The target is the ribonuclease P protein component from Candidatus Falkowbacteria.

Target sequence: MLKKENRLTKEKEIENVFKKGKSSFDKTIGVKALPTKRSVSRFCIVISSKVSKKAVIRNKKKRQLREIIRLNLSKLEPGFDFFILGLPRIAGADYHEMEKSLSQHFKRLEVTKSFK

Starting minibinder sequence: QVSDDELSDDEYVAKVRLFPGVPDEEVRSIMKAASQALAALIREYRAVANSPDPDSPAGRARKAMLLDDIEEDSEQYVMTAALLERRARERQQ

Here is the predicted structure of the unmutated complex.
Amino acid sequence: MLKKENRLTKEKEIENVFKKGKSSFDKTIGVKALPTKRSVSRFCIVISSKVSKKAVIRNKKKRQLREIIRLNLSKLEPGFDFFILGLPRIAGADYHEMEKSLSQHFKRLEVTKSFK
Amino acid sequence: QVSDDELSDDEYVAKVRLFPGVPDEEVRSIMKAASQALAALIREYRAVANSPDPDSPAGRARKAMLLDDIEEDSEQYVMTAALLERRARERQQ
């Protein structure tokens, strides 16, 4: 579960991420990211209805994405608003595949901390 | 227009990537999914509250987890409803 401070919930702010954010998409997950002046990063996580007609399946994928982000939050730069969209391929993806996809997107978007 | 169910996965991803915002059809679907998740979570919360040991350490932890999930899906429902309402007002001008 994400802490309340890491939740992006206001519709106008979410639309700004969509309009102005940089994006990285594959068949499993799409990510849009927008830099902000906030000290923390916030996330809006959505599973497309195209993924499954069954809400149980969509909700399971959403919980898995929340967990991946929560466990990796310390590896990300602060101060970004993210919109994360589960895409049709996610229905057949396991946790490792989802984690790999997200990690590649964060690297491509240059929001991963430069610690070695 | 062809419905999203008739699009291949590649066509769907291209459609979502090219549009600057989420289409109204998709926003309505997300809102419906949040409503369905809330109904299921509330039923589960009530089941834990009515169990033989609702205030055991496990029962308290489960209720807290369910309340967090309920809050998060409530926020998503409200956000999608507000977005659709704003878009509808803008179209009337």

All structures and outcomes described here are computed predictions, and none comes from an experiment.

The first variant changes the binder's R to Q at position 87, in helix 3, and is a poorer predicted binder than the starting design. R87 forms a salt bridge with target E15, whereas the glutamine variant cannot be placed reliably on the target. Glutamine is polar but uncharged, so loss of the charge pair is the likely cause. The starting design remains the incumbent.

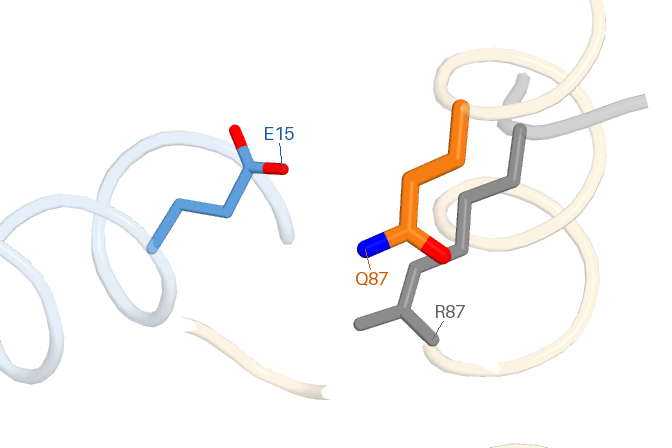
R to Q at position 87 beside target E15, with the old side chain in gray, the new one in orange and the target residue in blue. Each close-up shows one of several predicted models, with close polar atoms joined by dashes; the text goes by what most predictions agree on, which may be fewer bonds.

With A to D at position 37, in helix 2, the modelled interface improves. A37 only grazes target N59, while the larger D37 rests against it, and elsewhere binder D9 gains a salt bridge to target K50. An acid plausibly suits this site because N59 sits in a basic stretch of the target that includes R58, K62 and R63. This variant becomes the incumbent.

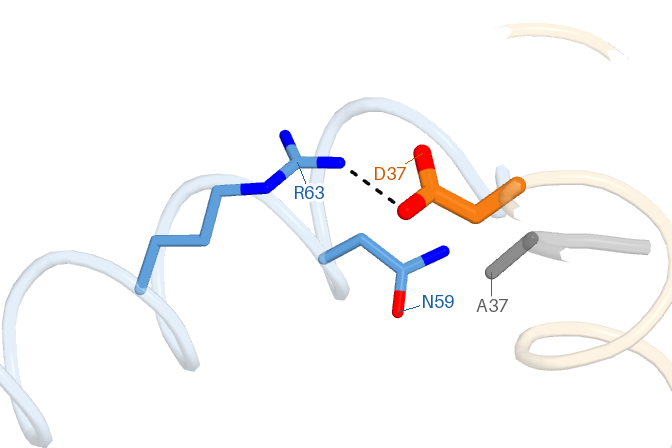
A to D at position 37, shown with target N59 and R63.

Changing A to Y at position 82, in helix 3, makes predicted binding much weaker. The small A82 lies against target E11, and the tyrosine variant yields no dependable bound arrangement. A rigid, bulky ring may be hard to fit so close to the target helix, though there are no new contacts to confirm this. The edit is dropped.

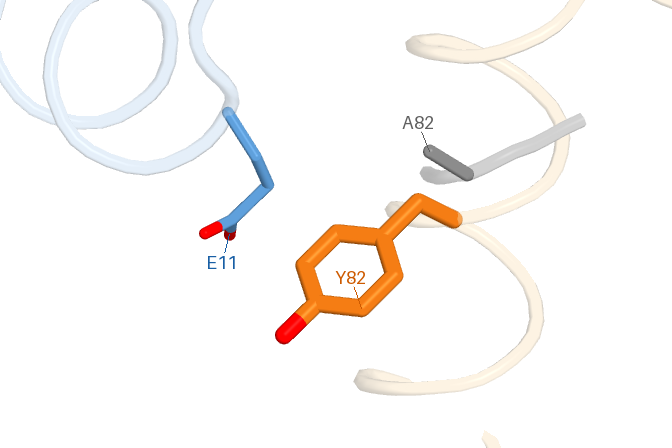
A to Y at position 82, next to target E11.

The edit I to V at position 30, in helix 2, leaves predicted binding about the same. Both side chains sit against target V46, which suggests that this hydrophobic contact does not depend on the extra carbon of isoleucine. The incumbent keeps I30.

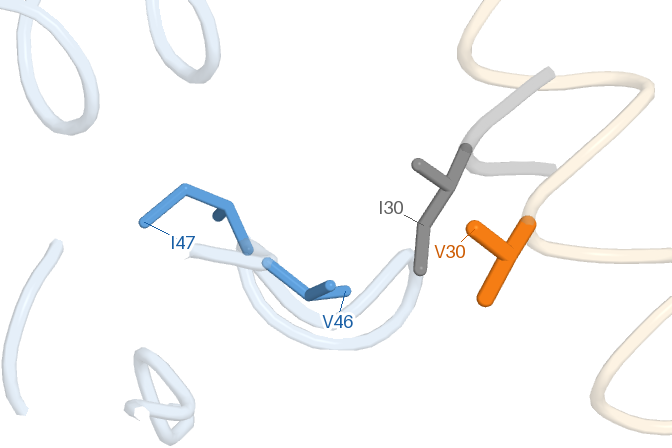
I to V at position 30, with target V46 and I47.

A to K at position 82 gives a better predicted binder. Like alanine, K82 lies against target E11, while elsewhere binder D69 loses its packing with target R63. No salt bridge to E11 appears, but a positive charge near that acid may still help, and a flexible lysine could bend into a space that tyrosine cannot use. K82 is carried forward with D37.

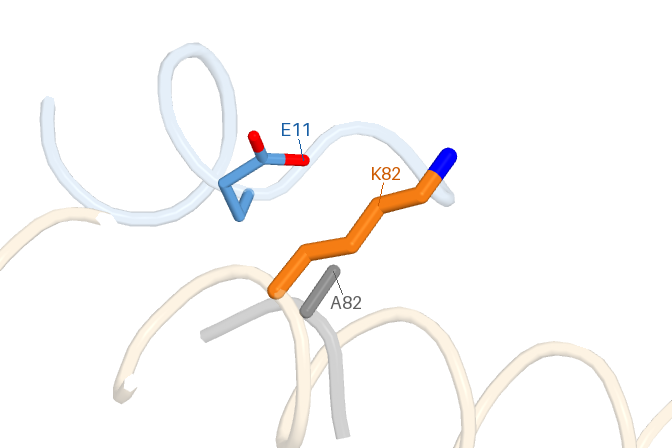
A to K at position 82, alongside target E11.

After E to Y at position 72, in helix 3, the modelled interface is about as good as the incumbent's. E72 lies against target M1, R7 and R66 and forms salt bridges with both arginines. Y72 instead hydrogen-bonds to the backbone of target I45 and nestles against I45, K62 and R66, while binder D73 loses its salt bridge to R66. The new contacts seem to offset the lost charge pairs. E72 stays.

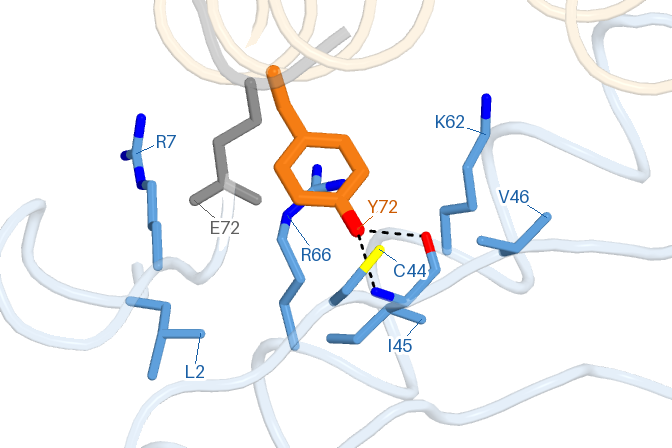
E to Y at position 72, among target residues including R7, I45, K62 and R66.

Switching E to H at position 26, in helix 2, makes little difference to predicted binding. E26 hydrogen-bonds to target S48 and S49 in the starting design, but in the incumbent it merely brushes S48. H26 finds no lasting partner, so apparently little is lost or gained. The edit is not kept.

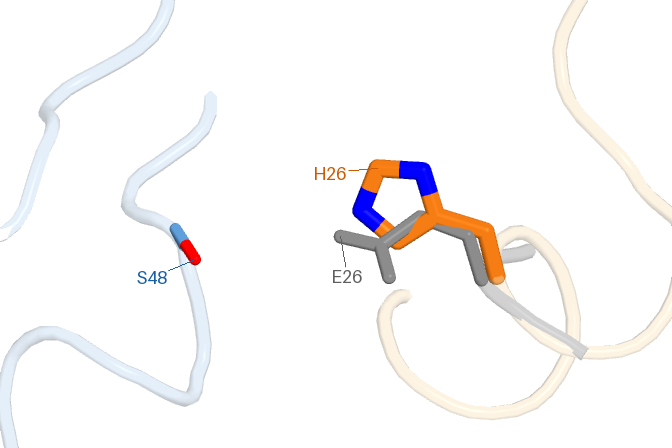
E to H at position 26, shown with target S48.

With E to Y at position 71, in helix 3, the modelled interface deteriorates sharply. E71 forms salt bridges with K4 and R7 in the target's N-terminal loop, and the tyrosine variant has no trustworthy placement. The acid probably anchors the helix to this basic loop, although the bulk of the ring could also contribute to the loss. The incumbent retains E71.

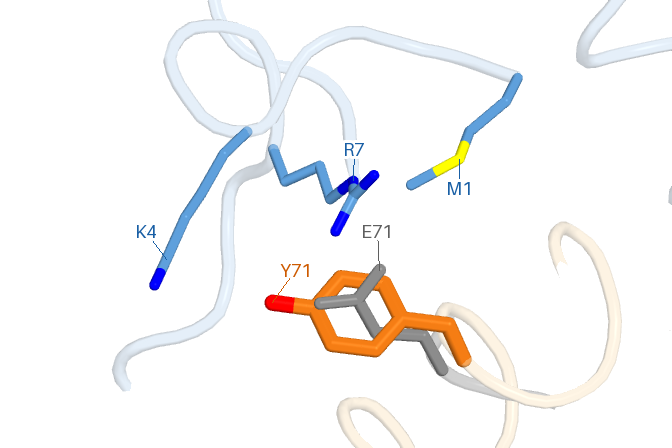
E to Y at position 71, with target M1, K4 and R7.

D to T at position 73, in helix 3, strengthens predicted binding. D73 has salt bridges to target K62 and R66, whereas T73 hardly reaches K62. Elsewhere, binder Q76 gains a hydrogen bond to K62 and binder L83 settles against target F18. Binder D37 loses a salt bridge to K62, and binder E72 loses its packing and salt bridge with target R7.

These contacts do not readily explain the gain. One possibility is that a neutral residue eases the crowding of negative charge near binder D69 and E72. T73 joins the incumbent.

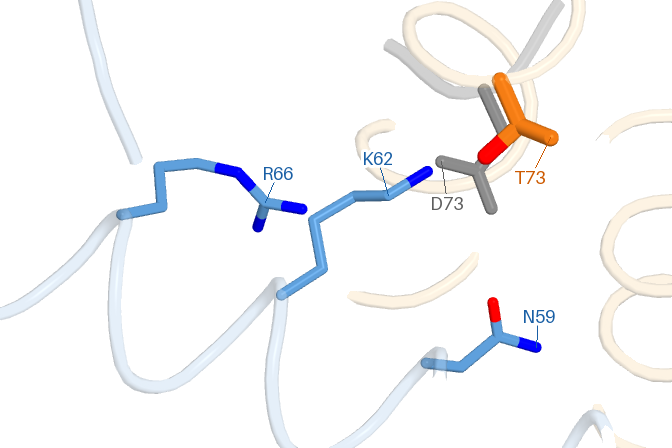
D to T at position 73, drawn with target N59, K62 and R66.

The variant with E to F at position 26 is a better predicted binder. Where E26 only skims target S48, F26 lies against target F18 and L85. Covering this hydrophobic patch appears to outweigh the losses elsewhere: binder V16 and L83 no longer pack with target F25 and F18 respectively, and binder S29 loses its hydrogen bond to target S49. Histidine, smaller and more polar, is presumably less suited to the patch. F26 is carried forward.

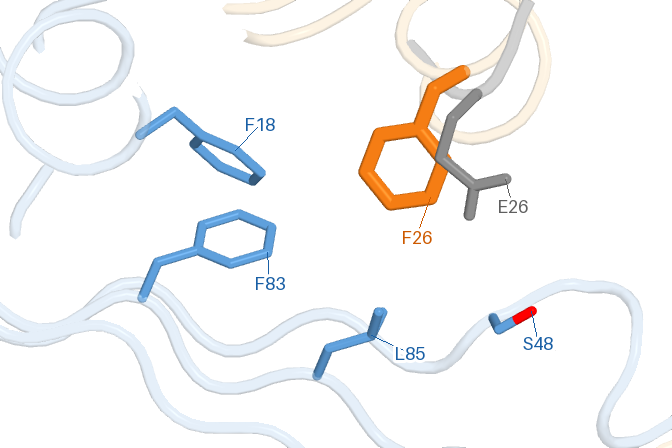
E to F at position 26, with target F18, S48, F83 and L85.

Predicted binding holds steady with I to L at position 30. Leucine keeps the contact with target V46, and binder Q76 now touches V46 as well. Since valine, isoleucine and leucine perform alike, the site seems to accept an aliphatic side chain without much regard to its branching. I30 remains.

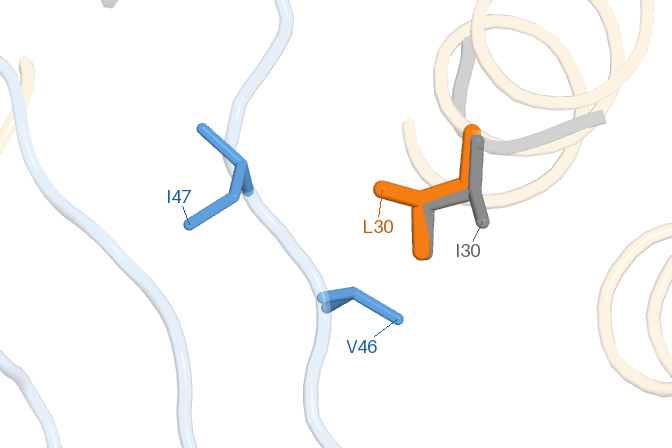
I to L at position 30, beside target V46 and I47.

Q to Y at position 36, in helix 2, gives a predicted binder on a par with the incumbent. Q36 hydrogen-bonds to target R58, while Y36 makes only glancing contact with target A55 and R58. That hydrogen bond therefore seems to contribute little. The edit is set aside.

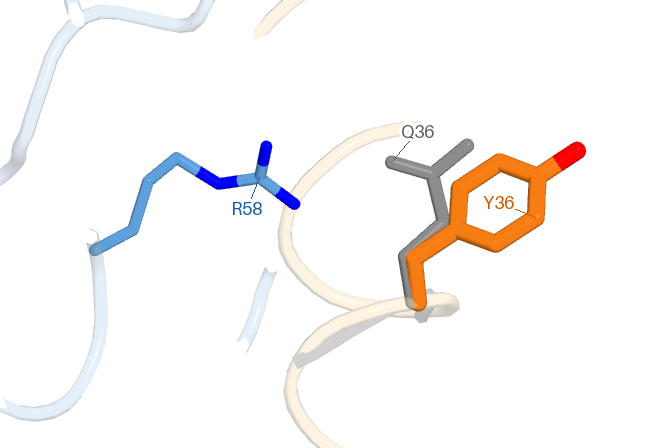
Q to Y at position 36, next to target R58.

The modelled interface is neither better nor worse with D to M at position 68, in helix 3. Either side chain rests against target M1. Methionine is the closer chemical match, but M1 is at the tip of the target chain and may be too mobile to reward it. D68 is retained.

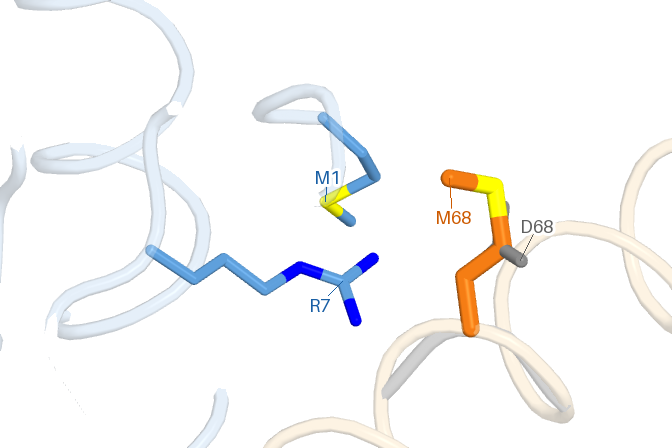
D to M at position 68, shown with target M1 and R7.

Changing D to S at position 69, in helix 3, leaves predicted binding essentially level. The salt bridges from D69 to target R63 and R66 give way to a hydrogen bond from S69 to R66. A small polar group appears sufficient here, perhaps because charge pairs must pay for the water they displace. The incumbent is unchanged.

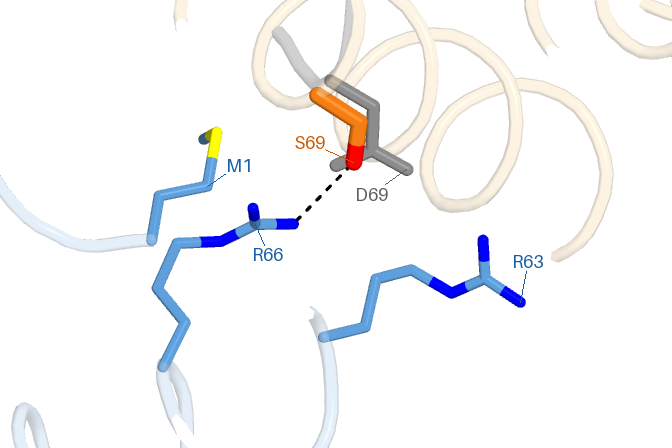
D to S at position 69, with target M1, R63 and R66.

V to E at position 13, in helix 1, yields a comparable predicted binder. V13 leans on target L87, whereas E13 lies against target D26, another acid. Binder V16 regains target F25, and binder L83 trades target E11 for F18. Binder R86 loses a salt bridge to target E15 and sits near the like charge of target K12. The favorable and unfavorable shifts may simply cancel, and V13 stays.

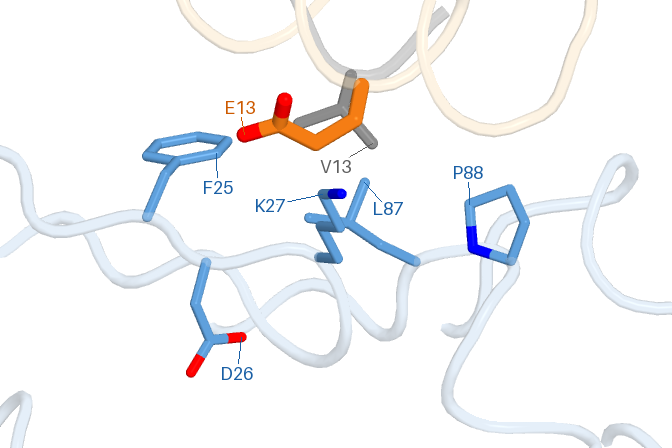
V to E at position 13, among target F25, D26, K27, L87 and P88.

With Q to E at position 36, predicted binding scarcely moves. The hydrogen bond to target R58 becomes a salt bridge, a sensible pairing that brings no evident benefit. Together with the tyrosine variant, this suggests that position 36 bears little of the load. The incumbent keeps Q36.

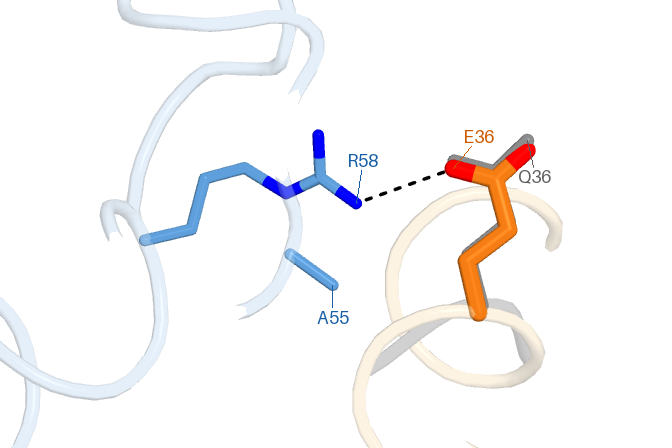
Q to E at position 36, alongside target A55 and R58.

T to F at position 80, in helix 3, improves the modelled interface. T80 has no consistent contact with the target, while F80 reaches target F18, C44 and V46. Nearby, binder M79 adds contacts with target K10 and C44, binder L83 shifts from target E11 to F18, and binder R86 loses its salt bridge to target E15. The ring probably fills hydrophobic space that the short, polar threonine leaves open. This variant becomes the incumbent.

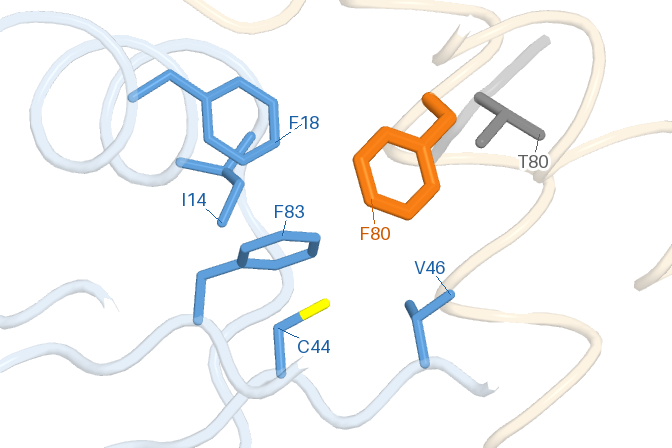
T to F at position 80, with target I14, F18, C44, V46 and F83.

V to L at position 22, in the loop between helices 1 and 2, has no appreciable effect on predicted binding. V22 touches target F18, and L22 reaches target I14 as well. However, binder F80 and L83 both lose F18, with L83 picking up target E11, and binder M79 loses target C44. The longer side chain seems to compete for surface that helix 3 already covers. V22 is kept.

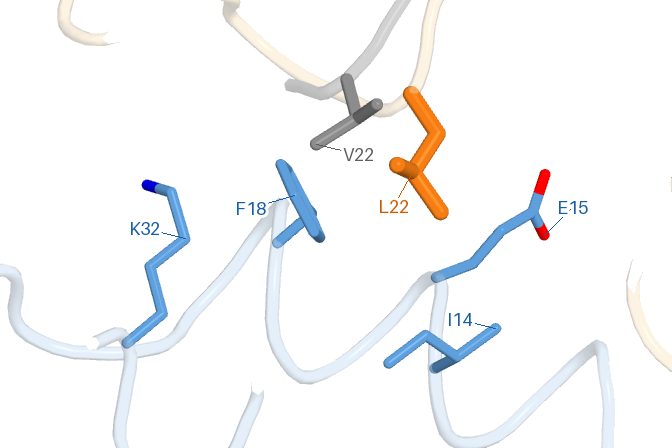
V to L at position 22, drawn with target I14, E15, F18 and K32.

The best design in the series carries E to F at position 26, A to D at position 37, D to T at position 73, T to F at position 80 and A to K at position 82. It is a far better predicted binder than the starting design, and its interface is modelled with confidence.

Final sequence: QVSDDELSDDEYVAKVRLFPGVPDEFVRSIMKAASQDLAALIREYRAVANSPDPDSPAGRARKAMLLDDIEETSEQYVMFAKLLERRARERQQ

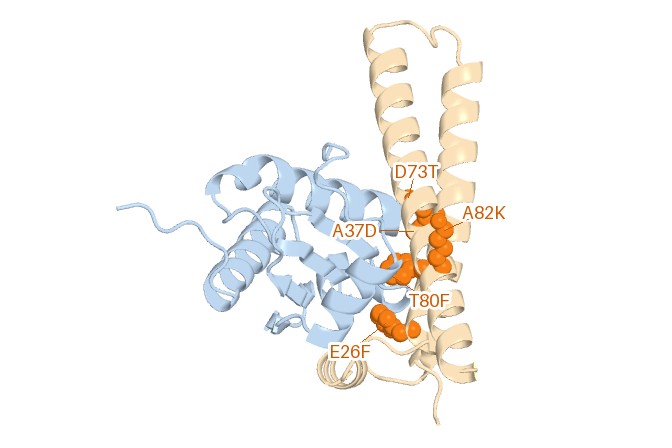
The whole final complex, with the target in pale blue, the binder in pale orange and the side chains that differ from the start as orange spheres.

Against this target, the predictions favor a hydrophobic center flanked by matched charges. At the center, they favor phenylalanine at binder positions 26 and 80, which together cover target F18, C44, V46 and L85. Binder V22, M79 and L83 extend this surface, and position 30 accepts valine, isoleucine or leucine. Binder Y12 and Q76 add hydrogen bonds, the former to target S48 and the latter to target K62 and the I45 backbone, although no variant tests their importance.

Around that center, the predictions favor an acid at binder position 71 for target K4 and R7, and another at position 37 for target R58 and N59. Positive side chains suit binder positions 82 and 87, opposite target E11 and E15. Position 73 does better with neutral threonine, which hydrogen-bonds to target K62 in the final model, than with aspartate, so more salt bridges do not always mean stronger predicted binding. Binder positions 13, 36, 68, 69 and 72 tolerate the substitutions tried, and enlarging position 22 to leucine gains nothing. The changes the predictions argue against are removing the positive charge at position 87 and, above all, placing a bulky tyrosine at position 71 or 82.